Interviewer: The target is the F420H(2)-dependent reductase from Amycolatopsis: MSTREEALLDLVGTRTFATLATLRRDGTPQLSTVVYQWDGGVLHVPTTADRAKARNLRRDPRVVAHVAGENGLAYAVLDGMAELSPVSEAPGDETGREMLARFGSFDPQPVDEDRYFRRMVDEQRLIIRLNPTRVYGLAPGELPVPD

The starting nanobody, numbered sequentially like the target, is: QVQLVESGGGLVQAGGSLRLSCAVSGRTDNAYALGWFRQAPGKEREFVATIMVIEGSTLYADSVKGRFTISRDTAKNMVFLQMNSLKIEDTALYYCAVIEVYNNPPLGLLTRTDYWGQGTQVTVSS

Folding the sequences together gives this model.
């Protein structure tokens, strides 16, 4: 992994939100802002089964994430293939436990695991895993190369 | 720094209504959720309602579900709590809050930091 790629992945590791691009049936992109966890070289995005991004990725796993730097010029793009966790279907199932482990600290209420797991089922929660195959962008401190 | 200024508290009779407002200013780049918490005398601060910044979904405490509605005006950076069918048990200091989240690069863990306003008092009389 090059020094440039390290800098771009460091940027990903310090931000909280990304623009996620998935493909509609007609091939046009569908964009949305997502919260993510960057862990083990994988972008983890919580979502629900009824969202467009989830439906699109079931059909076509090609996915892109754009992560902007704090000041707007630097950015990192992750091209990759998505893997989807199973939808949470029973309280305490594997997806619900992973949701709690990765995102449960954001729950506004003190954690009551039974209540949390039931909510994951009720919301039809799943996790999108973007596995990067390519990283590119403009690292912090770089200037764009003119054409 | 994020700043939160609550308003709209006061004295109201049981069964009445009140609308709280919160002006949000300053830096909110990592804001995950906006919400309301409350603290009655001698009790711990408890969750009332939140609205997710990106998706707009809402979550309510069981004790207020069906009676309270959280909303926001993104153009004005305002958060509101409409409180209907107020009960004596709703008497508390109500805080506006921002829940921020960010990735922690060394560990790949997500970290939560909460910011609070000064609060606005709601008193429900019989």
């Amino acid at each position: 992994m090059s020094t440039r790629e390290e800098a771009l992945l460091d940027l990903v590791g310090t931000r909280t939100f990304a623009t996620l691009a998935t493909l509609r049936r007609d091939g046009t992109p569908q964009l949305s802002t997502v919260v993510y966890q960057w862990d083990g070289g994988v972008l983890h995005v919580p979502t629900t089964a009824d969202r467009a991004k989830a439906r699109n990725l079931r059909r076509d796993p090609r996915v892109v994430a754009h992560v902007a730097g704090e000041n707007g010029l630097a950015y990192a793009v992750l091209d990759g293939m998505a893997e989807l966790s199973p939808v949470s279907e029973a309280p305490g199932d594997e997806t619900g436990r992973e949701m709690l482990a990765r995102f449960g600290s954001f729950d506004p209420q003190p954690v009551d695991e039974d209540r949390y797991f039931r909510r994951m089922v009720d919301e039809q929660r799943l996790i999108i895993r973007l596995n990067p195959t390519r990283v590119y962008g403009l690292a912090p401190g770089e200037l764009p190369v003119p054409d | 720094q994020v700043q939160l200024v609550e308003s709209g508290g006061g004295l109201v009779q049981a069964g009445g209504s009140l609308r709280l407002s919160c002006a949000v200013s300053g830096r909110t780049d990592n804001a995950y959720a906006l919400g309301w918490f409350r603290q009655a005398p001698g009790k711990e601060r408890e969750f009332v309602a939140t609205i997710m910044v990106i998706e707009g979904s809402t979550l309510y405490a069981d004790s207020v579900k069906g009676r309270f509605t959280i909303s926001r005006d993104t153009a004005k950076n305002m958060v509101f709590l409409q409180m209907n069918s107020l009960k004596i048990e709703d008497t508390a200091l109500y805080y506006c809050a921002v829940i921020e989240v960010y990735n922690n690069p060394p560990l790949g863990l997500l970290t939560r930091t909460d910011y609070w306003g000064q609060g606005t008092q709601v008193t429900v009389s019989s």

Designer: All structures and effects here come from computation, not from experiment.

Interviewer: The first variant is A31M+Y32F, in CDR1. A31 grazes target F17, and Y32 rests against target V35 and F106. What happens?

Designer: The predicted effect is positive, so this becomes the reference. M31 still only grazes F17, while F32 keeps F106 and lets go of V35. Dropping the hydroxyl may suit this hydrophobic patch, but neither mutation can be credited alone.

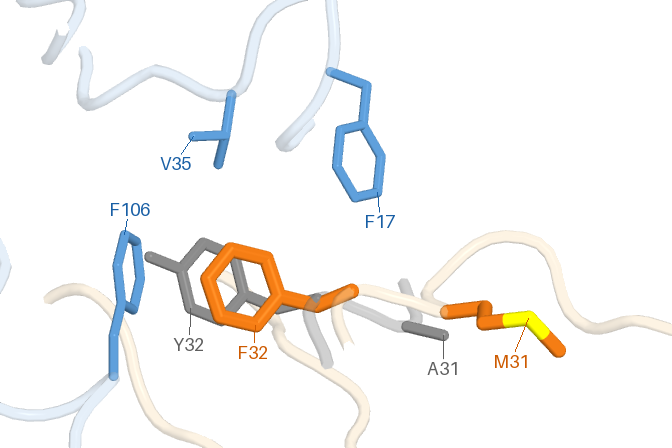
A31M+Y32F beside target F17, V35 and F106, with old side chains in gray, new ones in orange and target residues in blue. In every panel, a dashed line is a polar contact in that particular model; the discussion ignores those that don't recur across predictions.

Interviewer: What about L109T in CDR3? The leucine lies against target Q37, F103 and F106, and its backbone hydrogen-bonds to target S105.

Designer: The modelled interaction is essentially unchanged, and the reference stays. Threonine retains only a faint touch on Q37. Contacts gained elsewhere, including a hydrogen bond from binder N30 to target T16, may compensate.

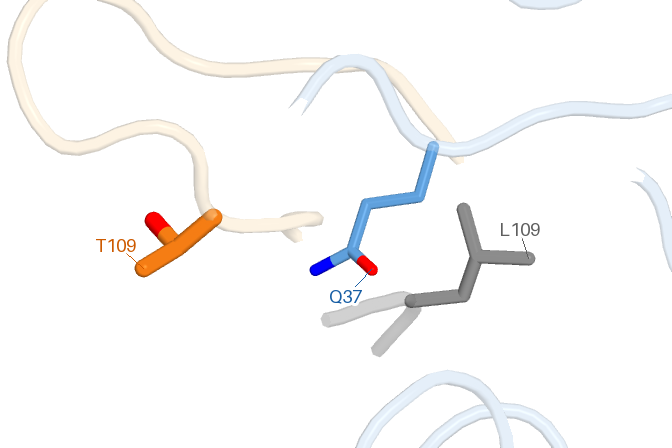
L109T near target Q37, with the old binder laid onto the new pose.

Interviewer: And F32V, replacing the ring that meets target F106?

Designer: That is a predicted loss. Valine settles against target F17 instead, probably because it is too short to reach F106.

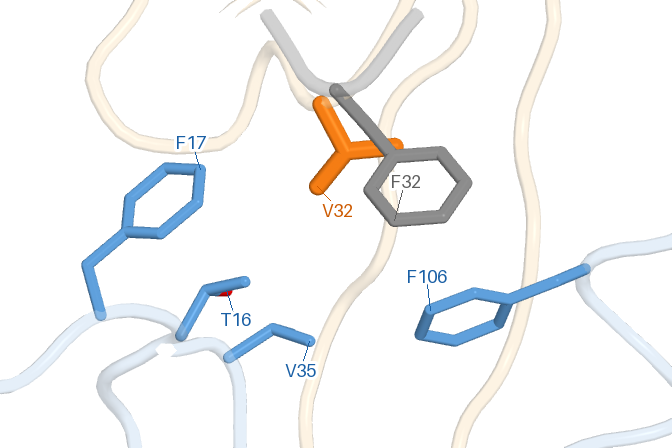
F32V with target T16, F17, V35 and F106.

Interviewer: P106R changes a CDR3 proline that has no consistent contact with the target. How does it fare?

Designer: The modelled interaction gets stronger, and R106 joins the reference. The arginine finds no consistent partner either, so the contacts don't explain this. A change in loop flexibility or charge is possible.

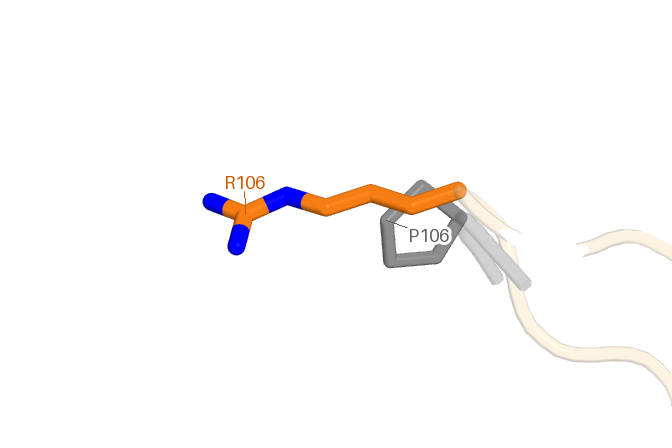
P106R, with no target residue close enough to be drawn.

Interviewer: Then L109V, again at the leucine touching target Q37, F103, S105 and F106?

Designer: The predicted effect is negative. Valine holds on to the others but loses F103. That is an incomplete explanation, since the similarly sized threonine gives up more contacts with no predicted cost.

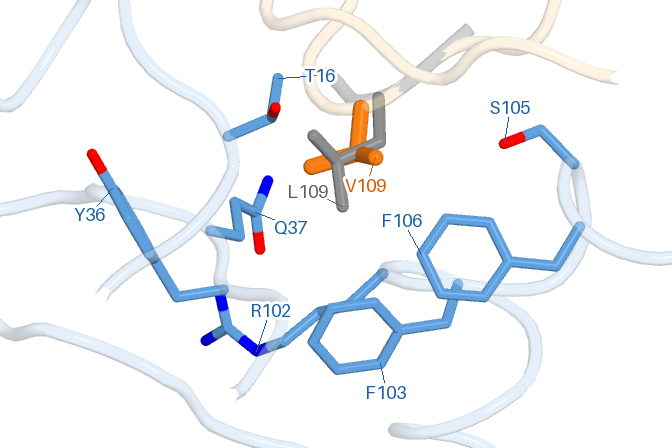
L109V among target T16, Y36, Q37, R102, F103, S105 and F106.

Interviewer: In the current reference, F32 lies against target F17 and F106. What does F32G do?

Designer: It weakens the modelled interaction. Glycine hardly reaches F17 and misses F106, and binder V101 also slips off F17. Removing the side chain likely leaves a gap in the hydrophobic cluster.

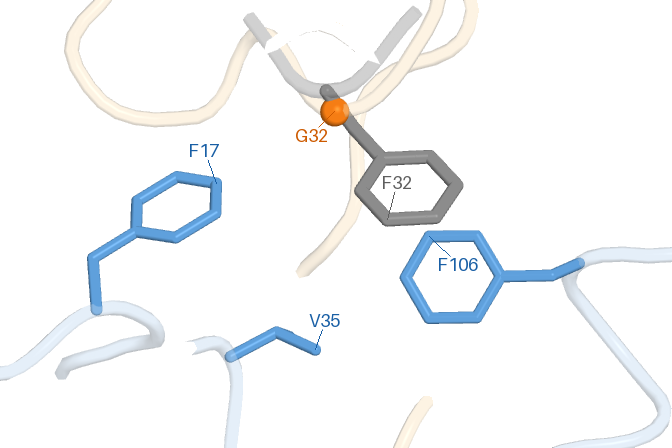
F32G with target F17, V35 and F106.

Interviewer: Over in CDR2, L59 touches target D107 and R119. What comes of L59F?

Designer: A predicted gain, which is carried forward. Phenylalanine keeps both contacts and adds target F106 and P108, while the backbones of binder T58 and D62 gain hydrogen bonds to target R119 and Q109. A broad, flat ring plausibly fits well among aromatic, proline and arginine side chains.

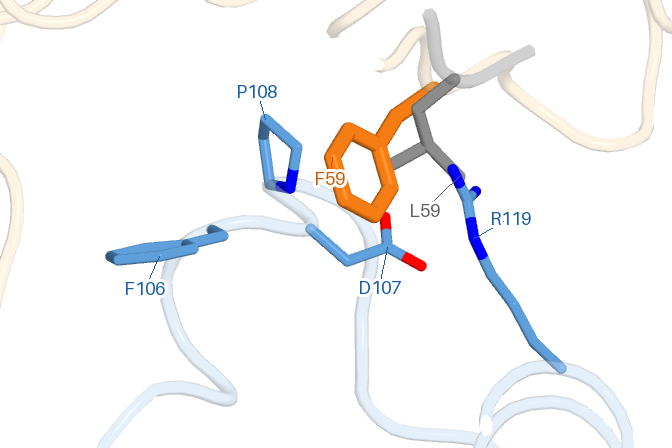
L59F with target F106, D107, P108 and R119.

Interviewer: Suppose F59N replaces that ring, which spans target F106, D107, P108 and R119.

Designer: The modelled interaction gets weaker. Asparagine hydrogen-bonds to D107 and R119 but leaves F106 and P108. Polar groups must shed water to pair up, so the new bonds may not repay the lost packing.

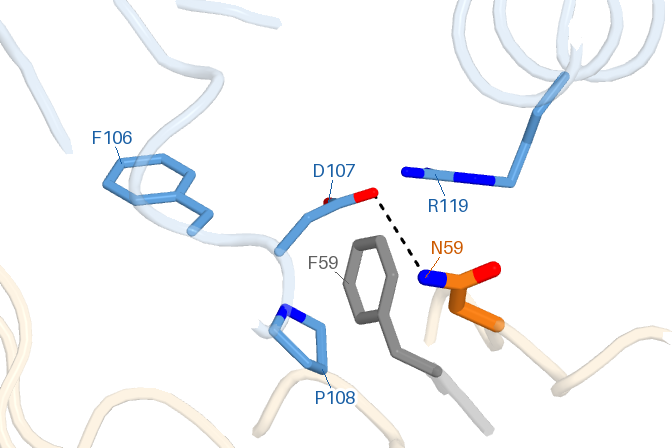
F59N with target F106, D107, P108 and R119.

Interviewer: Next is G108A+T111D in CDR3. G108 brushes target Q37, A101 and R102, and T111 sits against target S105.

Designer: The predicted loss is large, with no reliable binding pose to inspect. Alanine might crowd a tight turn, or aspartate might put a charge where it is poorly tolerated. The two cannot be separated.

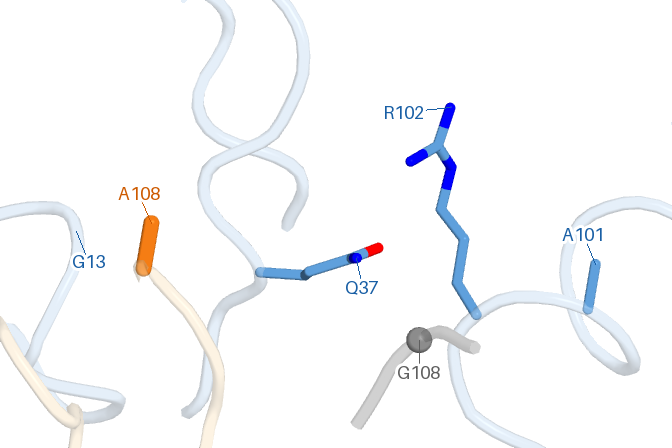
G108A near target G13, Q37, A101 and R102, with the variant laid onto the earlier design's pose.

Interviewer: How about D29W+V101N? D29, in CDR1, forms a salt bridge with target R15 and lies near the like-charged target E70. V101, in CDR3, contacts target T16 and F17.

Designer: The predicted effect is strongly negative, and the placement of the binder becomes uncertain. Tryptophan cannot make the salt bridge, and asparagine brings polarity to a hydrophobic contact. Either or both could be responsible.

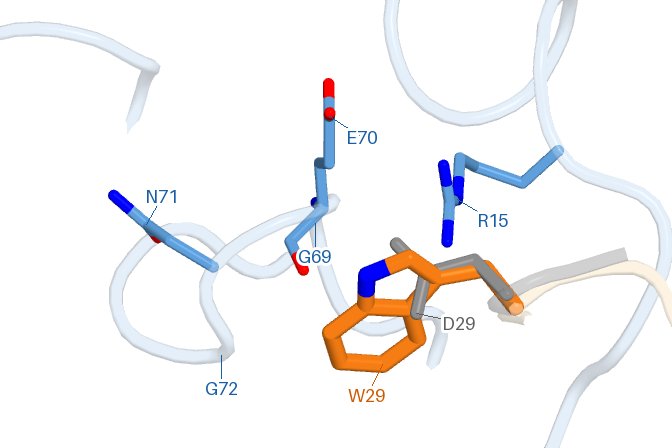
D29W with target R15, G69, E70, N71 and G72.

Interviewer: N103, in CDR3, hydrogen-bonds to target Q37 and the backbone of target W38. What follows from N103T?

Designer: A weaker modelled interaction. Threonine bonds to target T16 and the backbone of target R15 instead, and binder D29 loses its salt bridge. Asparagine's longer amide seems better suited to reaching the strand that carries Q37 and W38.

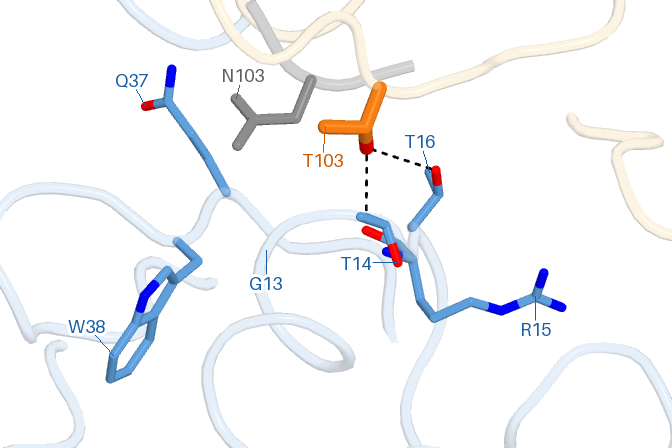
N103T with target G13, T14, R15, T16, Q37 and W38.

Interviewer: And L109W? Here the leucine nestles against target Y36, Q37, F103 and F106, with backbone hydrogen bonds to target R102 and S105.

Designer: The modelled interaction gets much weaker, and no trustworthy pose emerges. Tryptophan is probably too bulky for a space that accommodates leucine and smaller residues.

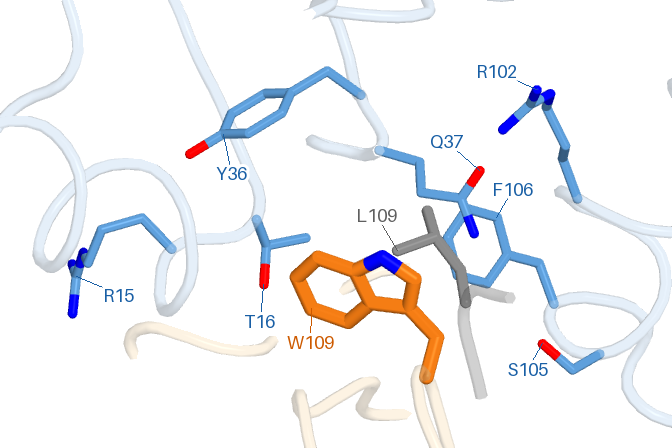
L109W with target R15, T16, Y36, Q37, R102, S105 and F106.

Interviewer: What does F59Q do to the position covering target F106, D107, P108 and R119?

Designer: It brings a predicted loss. Glutamine touches and hydrogen-bonds to R119 but abandons the other three. As with asparagine, an amide appears to be a poor substitute for the ring's broad surface.

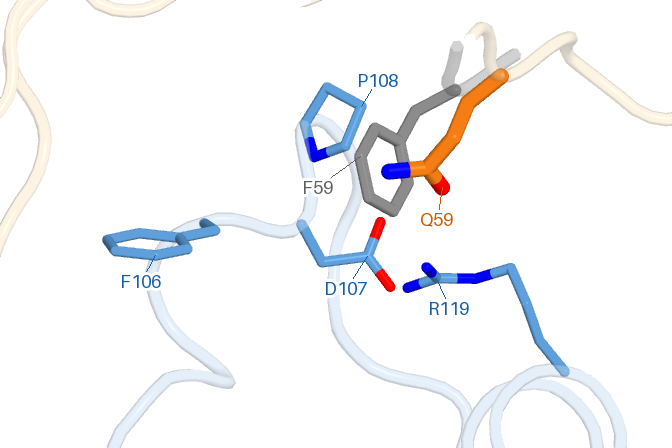
F59Q with target F106, D107, P108 and R119.

Interviewer: V101S changes only the valine that rests on target T16 and F17. What is the result?

Designer: A large predicted loss. Serine gains a hydrogen bond to T16 but loses F17, and binder F32 leaves F17 too. The valine likely helps hold this hydrophobic cluster together, which would also fit the outcome of D29W+V101N.

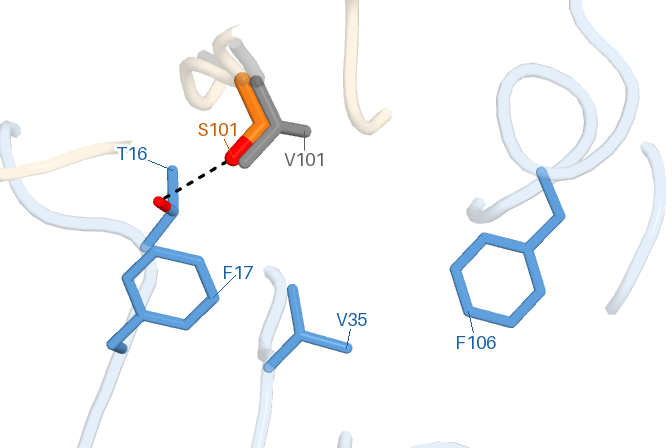
V101S with target T16, F17, V35 and F106.

Interviewer: Consider I54H+P105F. I54, in CDR2, leans on target F17 and T33, while P105, in CDR3, skims target Q37 and D39.

Designer: The modelled interaction is far weaker, and the pose is too uncertain to read. Histidine may disturb the packing on F17, or replacing proline may reshape CDR3, but neither is tested alone.

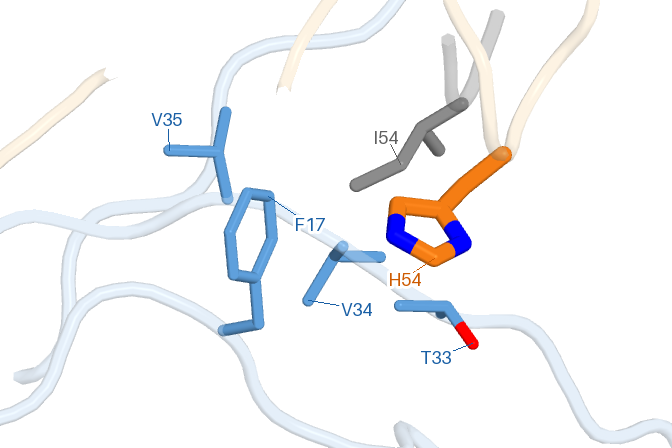
I54H with target F17, T33, V34 and V35.

Interviewer: What about F32L, where the ring contacts target F17 and F106?

Designer: The predicted effect is positive, and L32 enters the reference. Leucine keeps F106, which valine and glycine miss, though it gives up F17. Reaching F106 therefore seems to matter, but the contacts don't show why leucine outdoes phenylalanine.

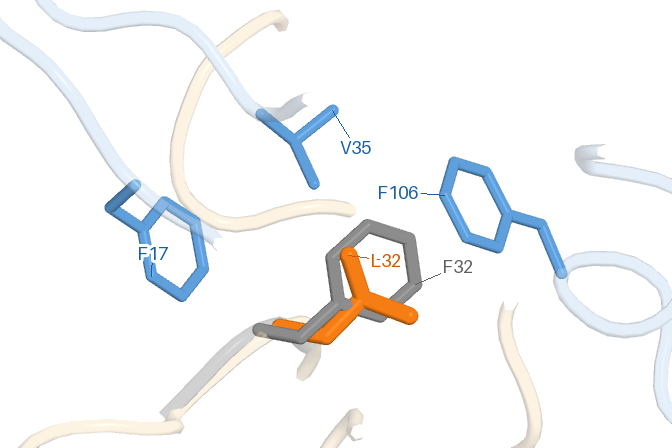
F32L with target F17, V35 and F106.

Interviewer: And L110W, at a CDR3 leucine that only just touches target S105?

Designer: That gives a predicted loss. Tryptophan makes no more contact than leucine, while binder F59 loses target F106 and binder T58 and Y60 lose backbone hydrogen bonds. The added bulk may shift the binder's seating.

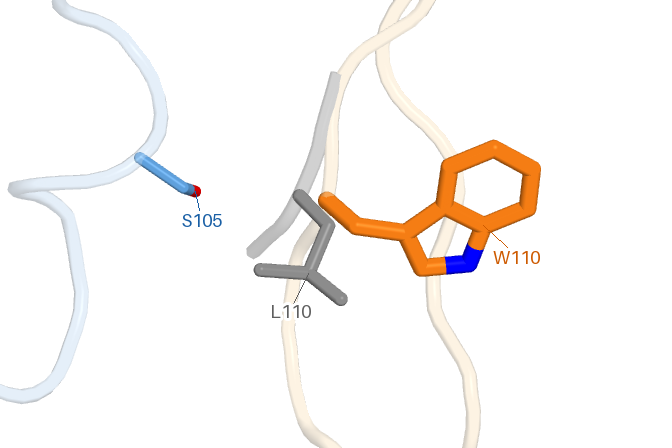
L110W beside target S105.

Interviewer: Which design comes out best overall?

Designer: The one carrying A31M+Y32L+L59F+P106R, with a large predicted gain over the start and a confidently modelled interface. Its sequence is: QVQLVESGGGLVQAGGSLRLSCAVSGRTDNMLALGWFRQAPGKEREFVATIMVIEGSTFYADSVKGRFTISRDTAKNMVFLQMNSLKIEDTALYYCAVIEVYNNPRLGLLTRTDYWGQGTQVTVSS

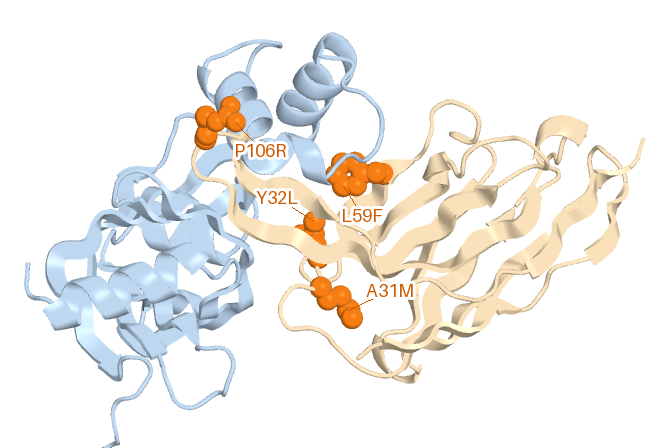
The whole final complex, with the target in pale blue, the binder in pale orange and side chains that differ from the start as orange spheres.

Interviewer: So what does this target want from a binder?

Designer: The predictions favor hydrophobic cover for target F106 and F17. On the binder, that means a side chain at 32 long enough to reach F106, preferably leucine, an aromatic ring at 59 spanning target F106, D107, P108 and R119, and valine at 101 against F17. Binder I54 and L109 add further packing, although threonine is tolerated at 109.

Among polar contacts, they favor asparagine at 103, facing target Q37 and W38. Salt bridges from binder D29, E55 and D62 to target R15, R125 and R115 are present, but their individual value is untested. Arginine is preferred to proline at binder position 106, for unclear reasons.

The changes to avoid, by these predictions, are valine or glycine at 32, valine at 109, tryptophan at 109 or 110, and trading hydrophobic packing for hydrogen bonds at 59 or 101.